Substitutions in a minibinder against a KTSC domain

The target is a KTSC domain-containing protein from Candidatus Berkelbacteria.

Target sequence: MEETKQEVGERIRVLASFAPHKILIHFFNWRNRNYRVDTANLFHIEKSNNRSFYHFAVSAAGNDYQIVFNPTTLEWYLRDIVNR

The binder is an 81-residue miniprotein.

Starting sequence: DEIEEFNFEKINELLIEEIIKKLKGISLIIPPIGAPPLFPDKKKYPWRLIINYKDKVLIIPTSDETKAEEILEGIKKFVKQ

Predicted starting complex, target first:
């Protein structure tokens, strides 16, 4: 089985729900294409110089994505796409 | 199988205002561009829908999971087309 990884680093638009103990990612838009999220799991919180970044493993449209959220600015970025 | 199209471009301030207008006690917060986002008190408003739309962030705080779900379903219905 061969996996490919595409590094992106682009800002994306997201519709998300923030509950007391869970963050749910519903949809994101990347390069004017809309993706319905099948699963999203927070797997890492990166902390550096008073900044935190939440890293999510996201499944949509048969691919896996790594999406990063900055809770200070409320900005979302698509970091990587992993094709299987 | 039914494949539902989701059109993120149909999400905008006016759509969100129409959806929340039907619910009592729901407010839309839109931080000015370049300003830090203002979060309502998490103890009073533990539920939030956050929508990134173009250069703006739309924040819909609620105290009630049911209202948060109703707003989310309203958005889904409008963007499903």
């Amino acid at each position: 089985m061969e996996e490919t990884k595409q590094e992106v680093g682009e800002r994306i638009r997201v519709l998300a729900s923030f509950a007391p103990h869970k963050i749910l990612i519903h949809f994101f838009n990347w390069r004017n294409r809309n993706y319905r999220v099948d699963t999203a799991n927070l797997f890492h919180i990166e902390k550096s110089n008073n900044r935190s970044f939440y890293h999510f493993a996201v499944s949509a449209a048969g691919n896996d994505y790594q999406i990063v959220f900055n809770p200070t600015t409320l900005e979302w970025y698509l970091r990587d796409i992993v094709n299987r | 199988d039914e494949i539902e199209e989701f059109n993120f471009e149909k999400i905008n301030e006016l759509l969100i205002e129409e959806i929340i207008k039907k619910l009592k006690g729901i407010s839309l917060i839109i931080p000015p561009i370049g300003a830090p986002p203002l979060f309502p008190d998490k103890k009073k408003y533990p539920w939030r829908l956050i929508i990134n739309y173009k250069d703006k962030v739309l924040i819909i705080p609620t105290s009630d999971e049911t209202k948060a779900e109703e707003i989310l379903e309203g958005i889904k219905k409008f963007v499903k087309q």

The site centres on a target strand running from R11 to A19, flanked by F27 and N34 on one side and L74 and W76 on the other. The binder pairs its first strand with this one, while its N-terminal loop lies over F27. All structures and binding effects described here come from computation rather than experiment. Each variant is compared with the reference, the best design so far, which at first is the starting sequence. Substitutions are always in the binder.

Variant 1. E4K with N52V is predicted to be severely damaging, and no reliable complex emerges. Binder E4, in the N-terminal loop, has no lasting target contact. Binder N52, on the first strand, packs against target R13, pairs its backbone with V14, and hydrogen-bonds to W76 and the backbone of L74. Valine cannot make side-chain hydrogen bonds, so N52V is the likelier cause, though this pair cannot establish that.

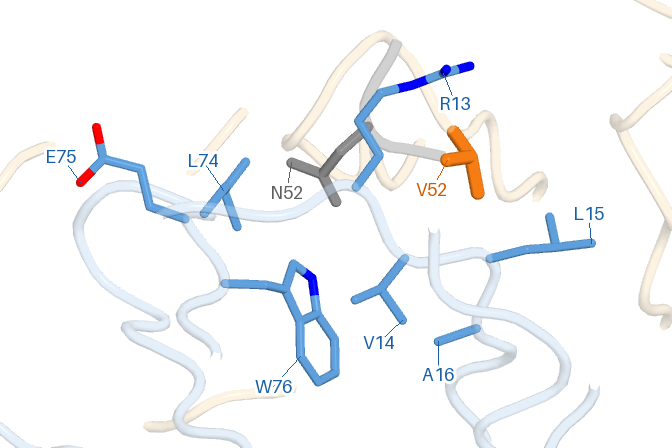
N52V near target R13, V14, L74 and W76, with the old side chain in gray, the new one in orange and target residues in blue. Each close-up shows one of several predicted models, with close polar atoms joined by dashes; the discussion ignores those that don't recur across predictions.

Variant 2. P46V with W47F gives a much poorer predicted binder, whose placement is uncertain. In the reference, binder P46 only brushes target F18, A19 and P20, while W47, at the start of the first strand, rests on A19 and P20. Removing proline could loosen the loop leading into the strand, and phenylalanine offers a smaller ring. Either might contribute.

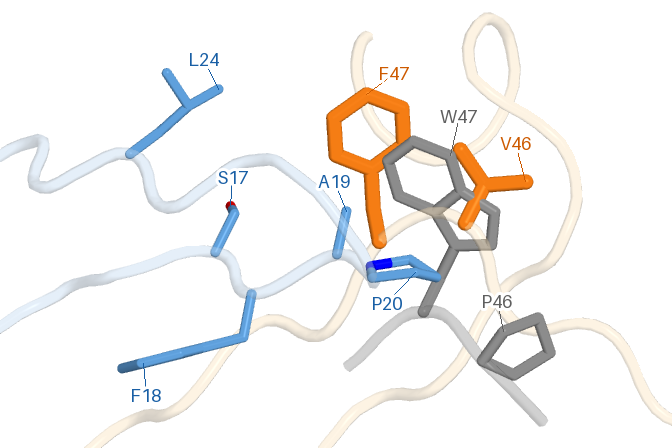
P46V and W47F near target F18, A19 and P20.

Variant 3. E9S with I59V is predicted to do heavy damage, leaving no trustworthy pose. Binder E9, in the N-terminal loop, forms a salt bridge with target R13, and I59, on the second strand, packs against target L74. Serine removes the charge and valine shortens the hydrophobic side chain, so two plausible losses are mixed together.

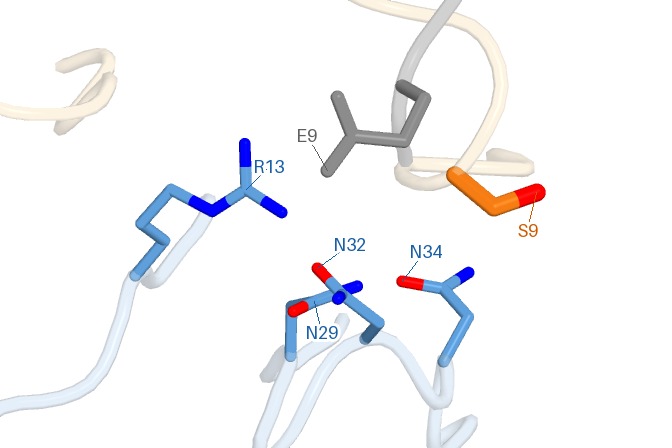
E9S near target R13, N29 and N34.

Variant 4. W47F with V57I is predicted to be advantageous and becomes the reference. Binder F47 covers target A19 and P20 as tryptophan did. On the second strand, I57 still meets target L74, where its extra carbon may improve the fit, and binder P37 gains a contact with target T73. The credit cannot be divided, but since phenylalanine is acceptable here, suspicion in variant 2 shifts toward P46V.

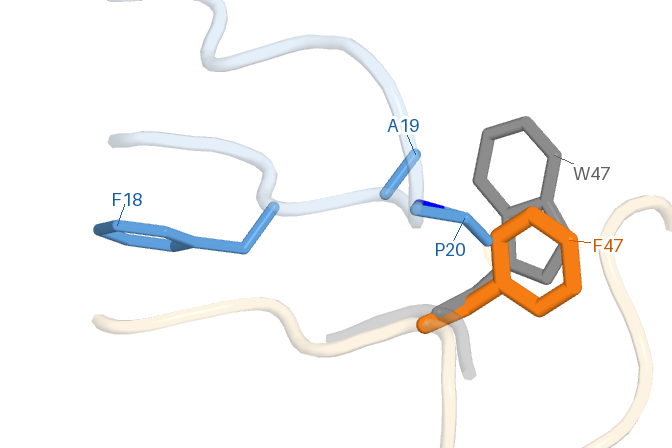
W47F beside target F18, A19 and P20.

Variant 5. N52V alone makes a far poorer predicted binder, with no dependable bound arrangement. This isolates the substitution suspected in variant 1. Valine suits strands and could still pair its backbone with target V14, but it has no amide to reach target W76 and the backbone of L74. The likely lesson is that this spot needs polar groups in the right geometry.

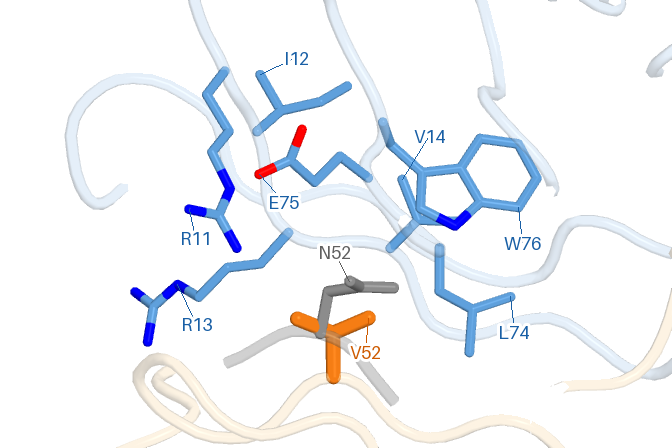
N52V among target R13, V14, L74 and W76.

Variant 6. A68K is predicted to be highly damaging, and the binder cannot be placed with confidence. Binder A68 lies in the second helix and makes no persistent target contact, so no lost interaction explains the result. A long, charged lysine may crowd the nearby target strand or disturb the binder's own packing.

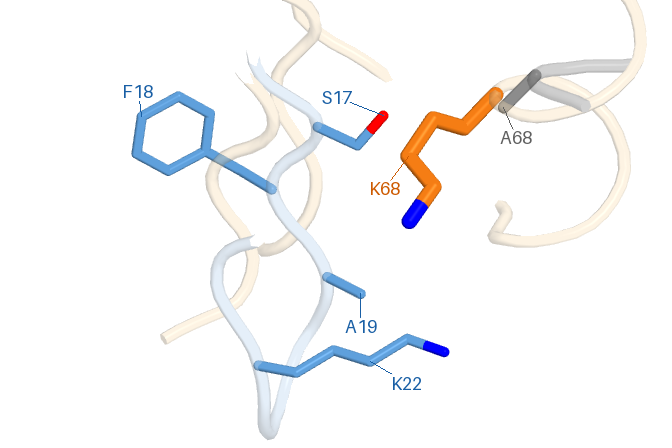
A68K, with the variant laid onto the earlier design's pose, near target S17, F18, A19 and K22.

Variant 7. F6Y yields a much poorer predicted binder and no credible complex. Binder F6, in the N-terminal loop, packs against target L15 and F27, and its backbone hydrogen-bonds to N34. Tyrosine adds only a hydroxyl, which suggests that this greasy patch has little room, or no partner, for a polar group at the ring's tip.

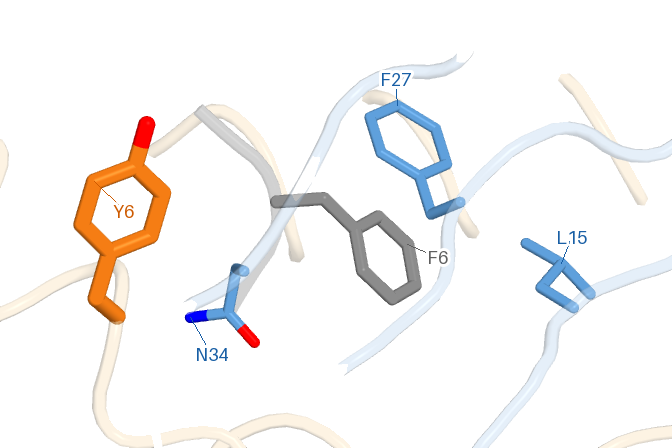
F6Y, with the variant overlaid on the earlier design's pose, beside target L15, F27 and N34.

Variant 8. N52V with I57V is predicted to be severely damaging, again without a reliable pose. Binder position 57 returns to its original valine, trimming a side chain that meets target L74, while position 52 loses the amide that serves target L74 and W76. N52V was already enough for a loss this large, so little can be learned about I57V.

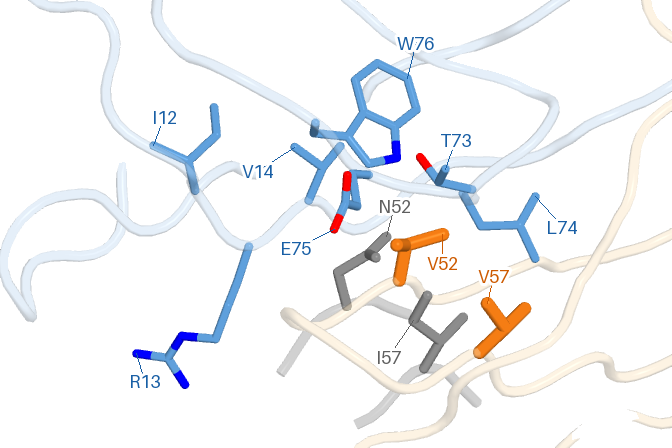
N52V and I57V near target R13, V14, L74 and W76.

Variant 9. F47Y with L49I gives a better predicted binder, which takes over as the reference. Both sit on the binder's first strand. Y47 keeps an aromatic ring on target A19 and P20. L49 packed against target S17, whereas I49 only grazes L15, A16 and S17, and binder F8 loses its backbone hydrogen bond to target N34. The contacts do not explain the gain, although isoleucine's preference for strands may help.

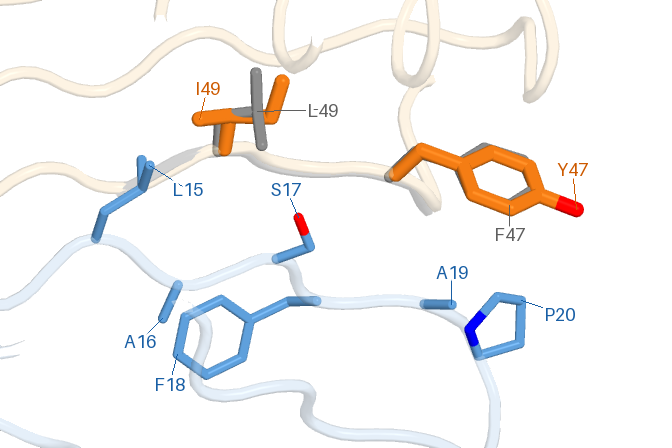
F47Y and L49I along target L15 to P20.

Variant 10. Together, E4K, I11V and F39L are predicted to be advantageous, and all three carry forward. All lie in binder loops. E4 lightly touched target N34 and K4 has no regular partner, while position 11 stays off the interface. L39 packs against target L74 as phenylalanine did, so a ring seems unnecessary there. Binder I49 now settles against target S17. No single substitution can claim the gain.

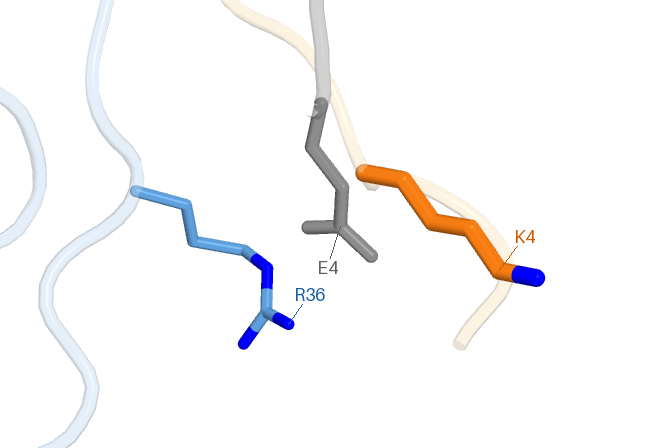
E4K near target R36, with the old binder laid onto the new pose.

Variant 11. F6Y with F8H is a far poorer predicted binder. Binder F8 lay across target R13, V14, F27, F28 and N29, but the smaller, more polar H8 merely skims N32. Y6 leaves target L15 and F27, and the salt bridge from binder E9 to target R13 disappears, as does the contact of I49 with S17. Binder I75 now meets target L15, and V79 meets F27 and N34, suggesting that the helix takes up surface the loop has vacated. F6Y was harmful alone, so the share of F8H is unclear.

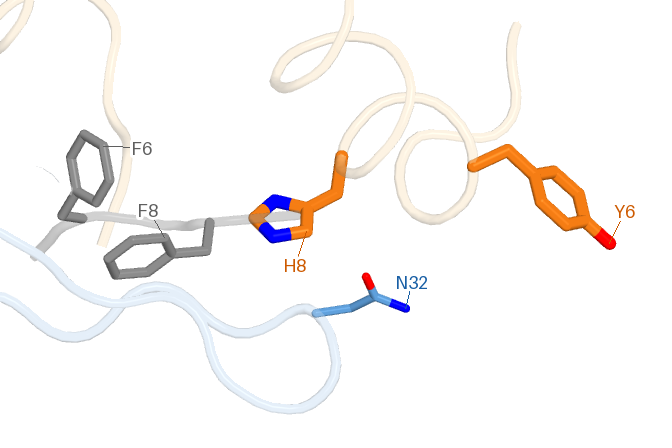
F6Y and F8H near target N32, with the old binder laid onto the new pose.

Variant 12. I57F with L72M is predicted to be strongly damaging. Binder F57 still meets target L74, and M72, in the second helix, still meets target L15 and H26. However, binder I59 loses target L74 and I49 loses target S17. The bulky ring may displace its neighbour, or the flexible methionine may support the interface less well than leucine.

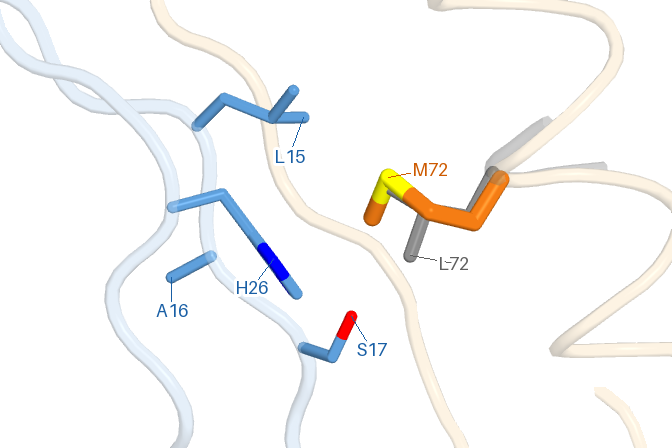
L72M beside target L15, S17 and H26.

Variant 13. V79A is predicted to be advantageous and becomes the reference. This position, near the end of the binder's second helix, has no lasting target contact with either side chain. The change appears elsewhere, as binder I3 gains packing against target F27, Y35 and R36. Alanine favors helices, and its small size may let the N-terminal loop settle closer, but any such effect is indirect.

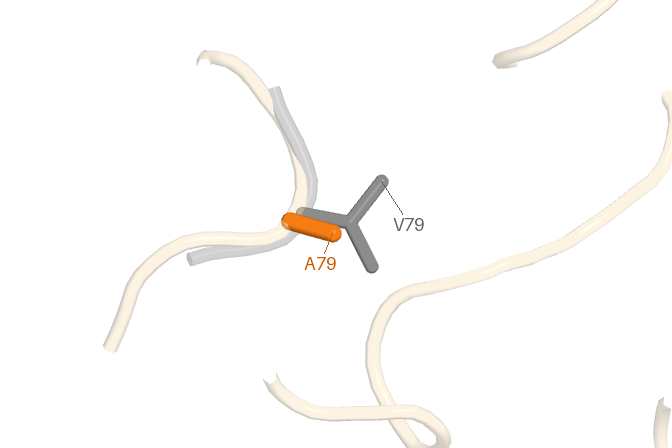
V79A, with no target residue close enough to be drawn.

Variant 14. E2L with F8W makes a poorer predicted binder. Binder L2 packs against target R33, which glutamate hardly touched. W8 keeps the packing partners of phenylalanine, adds target L15 and N34, and hydrogen-bonds to N34. Binder F6, N52 and K76 also gain interactions. Yet binder I3 comes off target F27 and N34, and N7 loses its hydrogen bond to N34. The new contacts may come at the expense of the loop's overall fit.

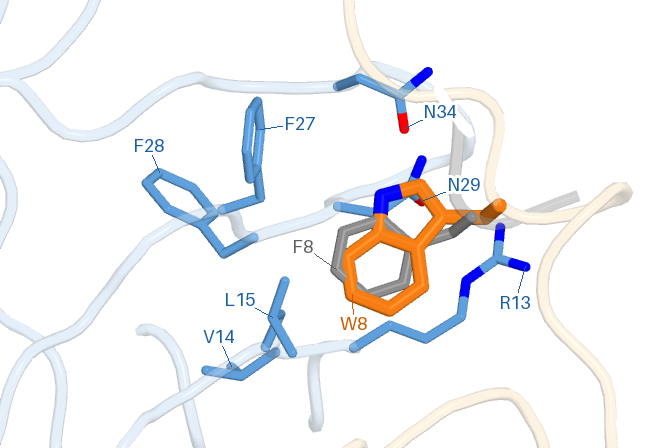
F8W among target R13, V14, L15, F27, N29 and N34.

Variant 15. E5D with I30F is predicted to be damaging. In the reference, binder E5 packs against target F27 and R36 and forms a salt bridge with R36. D5 keeps the charge but loses the bridge and only brushes F27. Binder I3 also leaves target F27, N34 and Y35, although F6 gains a backbone hydrogen bond to N34. Aspartate is probably too short, but I30F, in a loop without target contacts, could act through the fold.

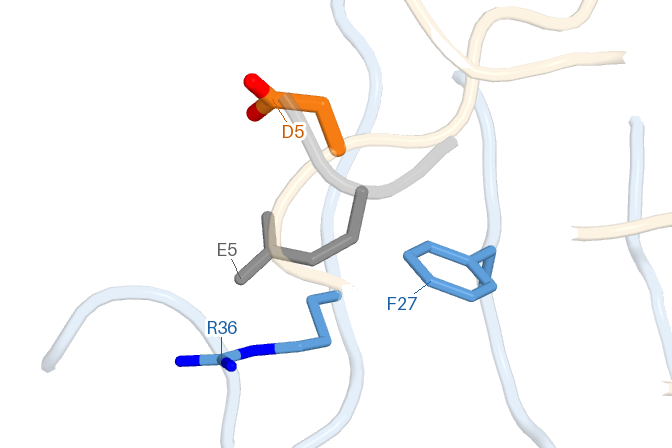
E5D beside target F27 and R36.

Variant 16. R48K with Y53H is predicted to be tolerated, with essentially no change, so the reference stays. Both lie on the binder's first strand. K48 preserves the backbone pairing with target F18 and adds packing against it. H53, like tyrosine, makes only glancing contact with target R13. Neither original side chain appears essential.

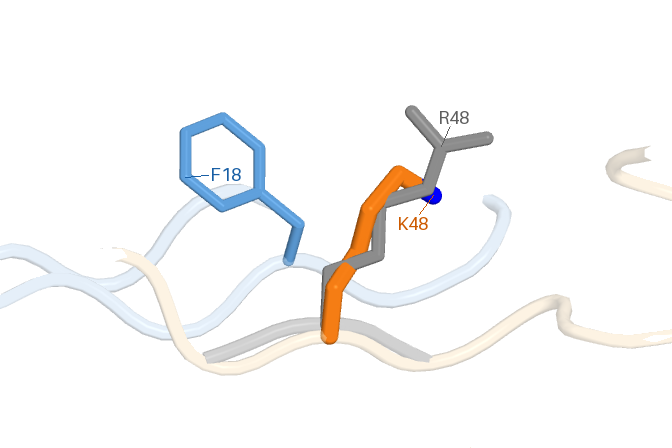
R48K beside target F18.

Variant 17. I50N with N52S gives a far poorer predicted binder that finds no convincing pose. Binder I50 pairs its backbone with target A16 and packs against F18 and L74, a hydrophobic setting ill suited to asparagine. Serine at binder position 52 is polar but probably too short to span target W76 and the L74 backbone. Either could account for the loss.

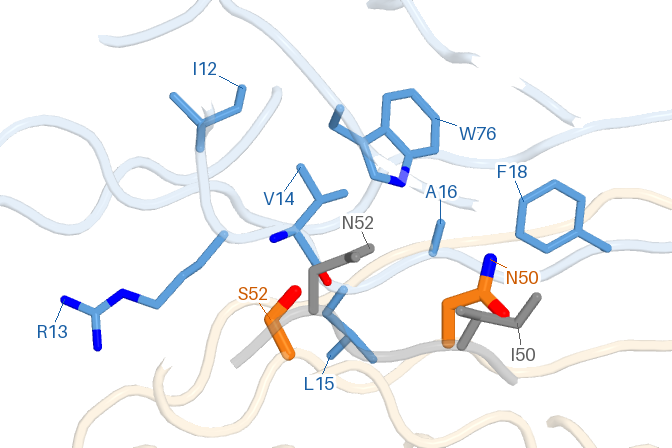
I50N and N52S, with the variant laid onto the earlier design's pose, near target V14, A16, F18 and W76.

The best design is variant 13, carrying E4K, I11V, F39L, W47Y, L49I, V57I and V79A. It is a far better predicted binder than the start, and its interface is modelled with confidence.

Final sequence: DEIKEFNFEKVNELLIEEIIKKLKGISLIIPPIGAPPLLPDKKKYPYRIIINYKDKILIIPTSDETKAEEILEGIKKFAKQ

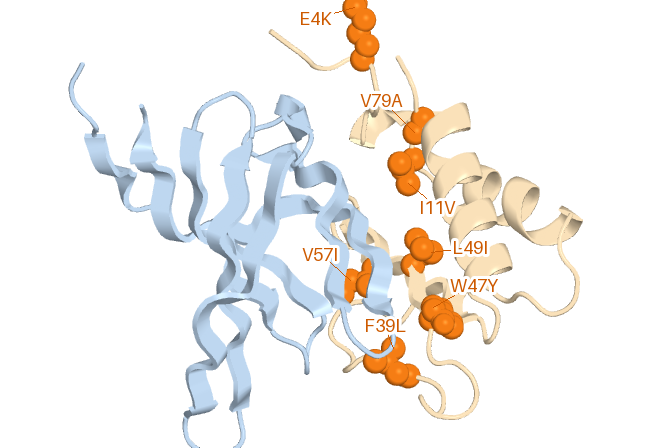
The final complex, with the target pale blue, the binder pale orange and side chains that differ from the start as orange spheres.

The predictions favor a binder strand whose positions 48, 50 and 52 pair with target F18, A16 and V14. Asparagine at 52, bonding to target W76 and the L74 backbone, is among the best supported choices. Target L74 is covered by hydrophobic side chains at binder positions 37, 39, 50, 57 and 59, while an aromatic ring at 47 rests on target A19 and P20.

On the other flank, the predictions favor phenylalanines at binder positions 6 and 8 around target F27, supported by I3, with L72 against target L15 and H26. Glutamates at 5 and 9 reach target R36 and R13, and alanine is preferred at binder positions 68 and 79. The substitutions to avoid are N52V, F6Y and A68K, each predicted to be severely damaging alone. Evidence from pairs also cautions against replacing P46 or F8, shortening the glutamates, adding bulk at 57 or making position 50 polar.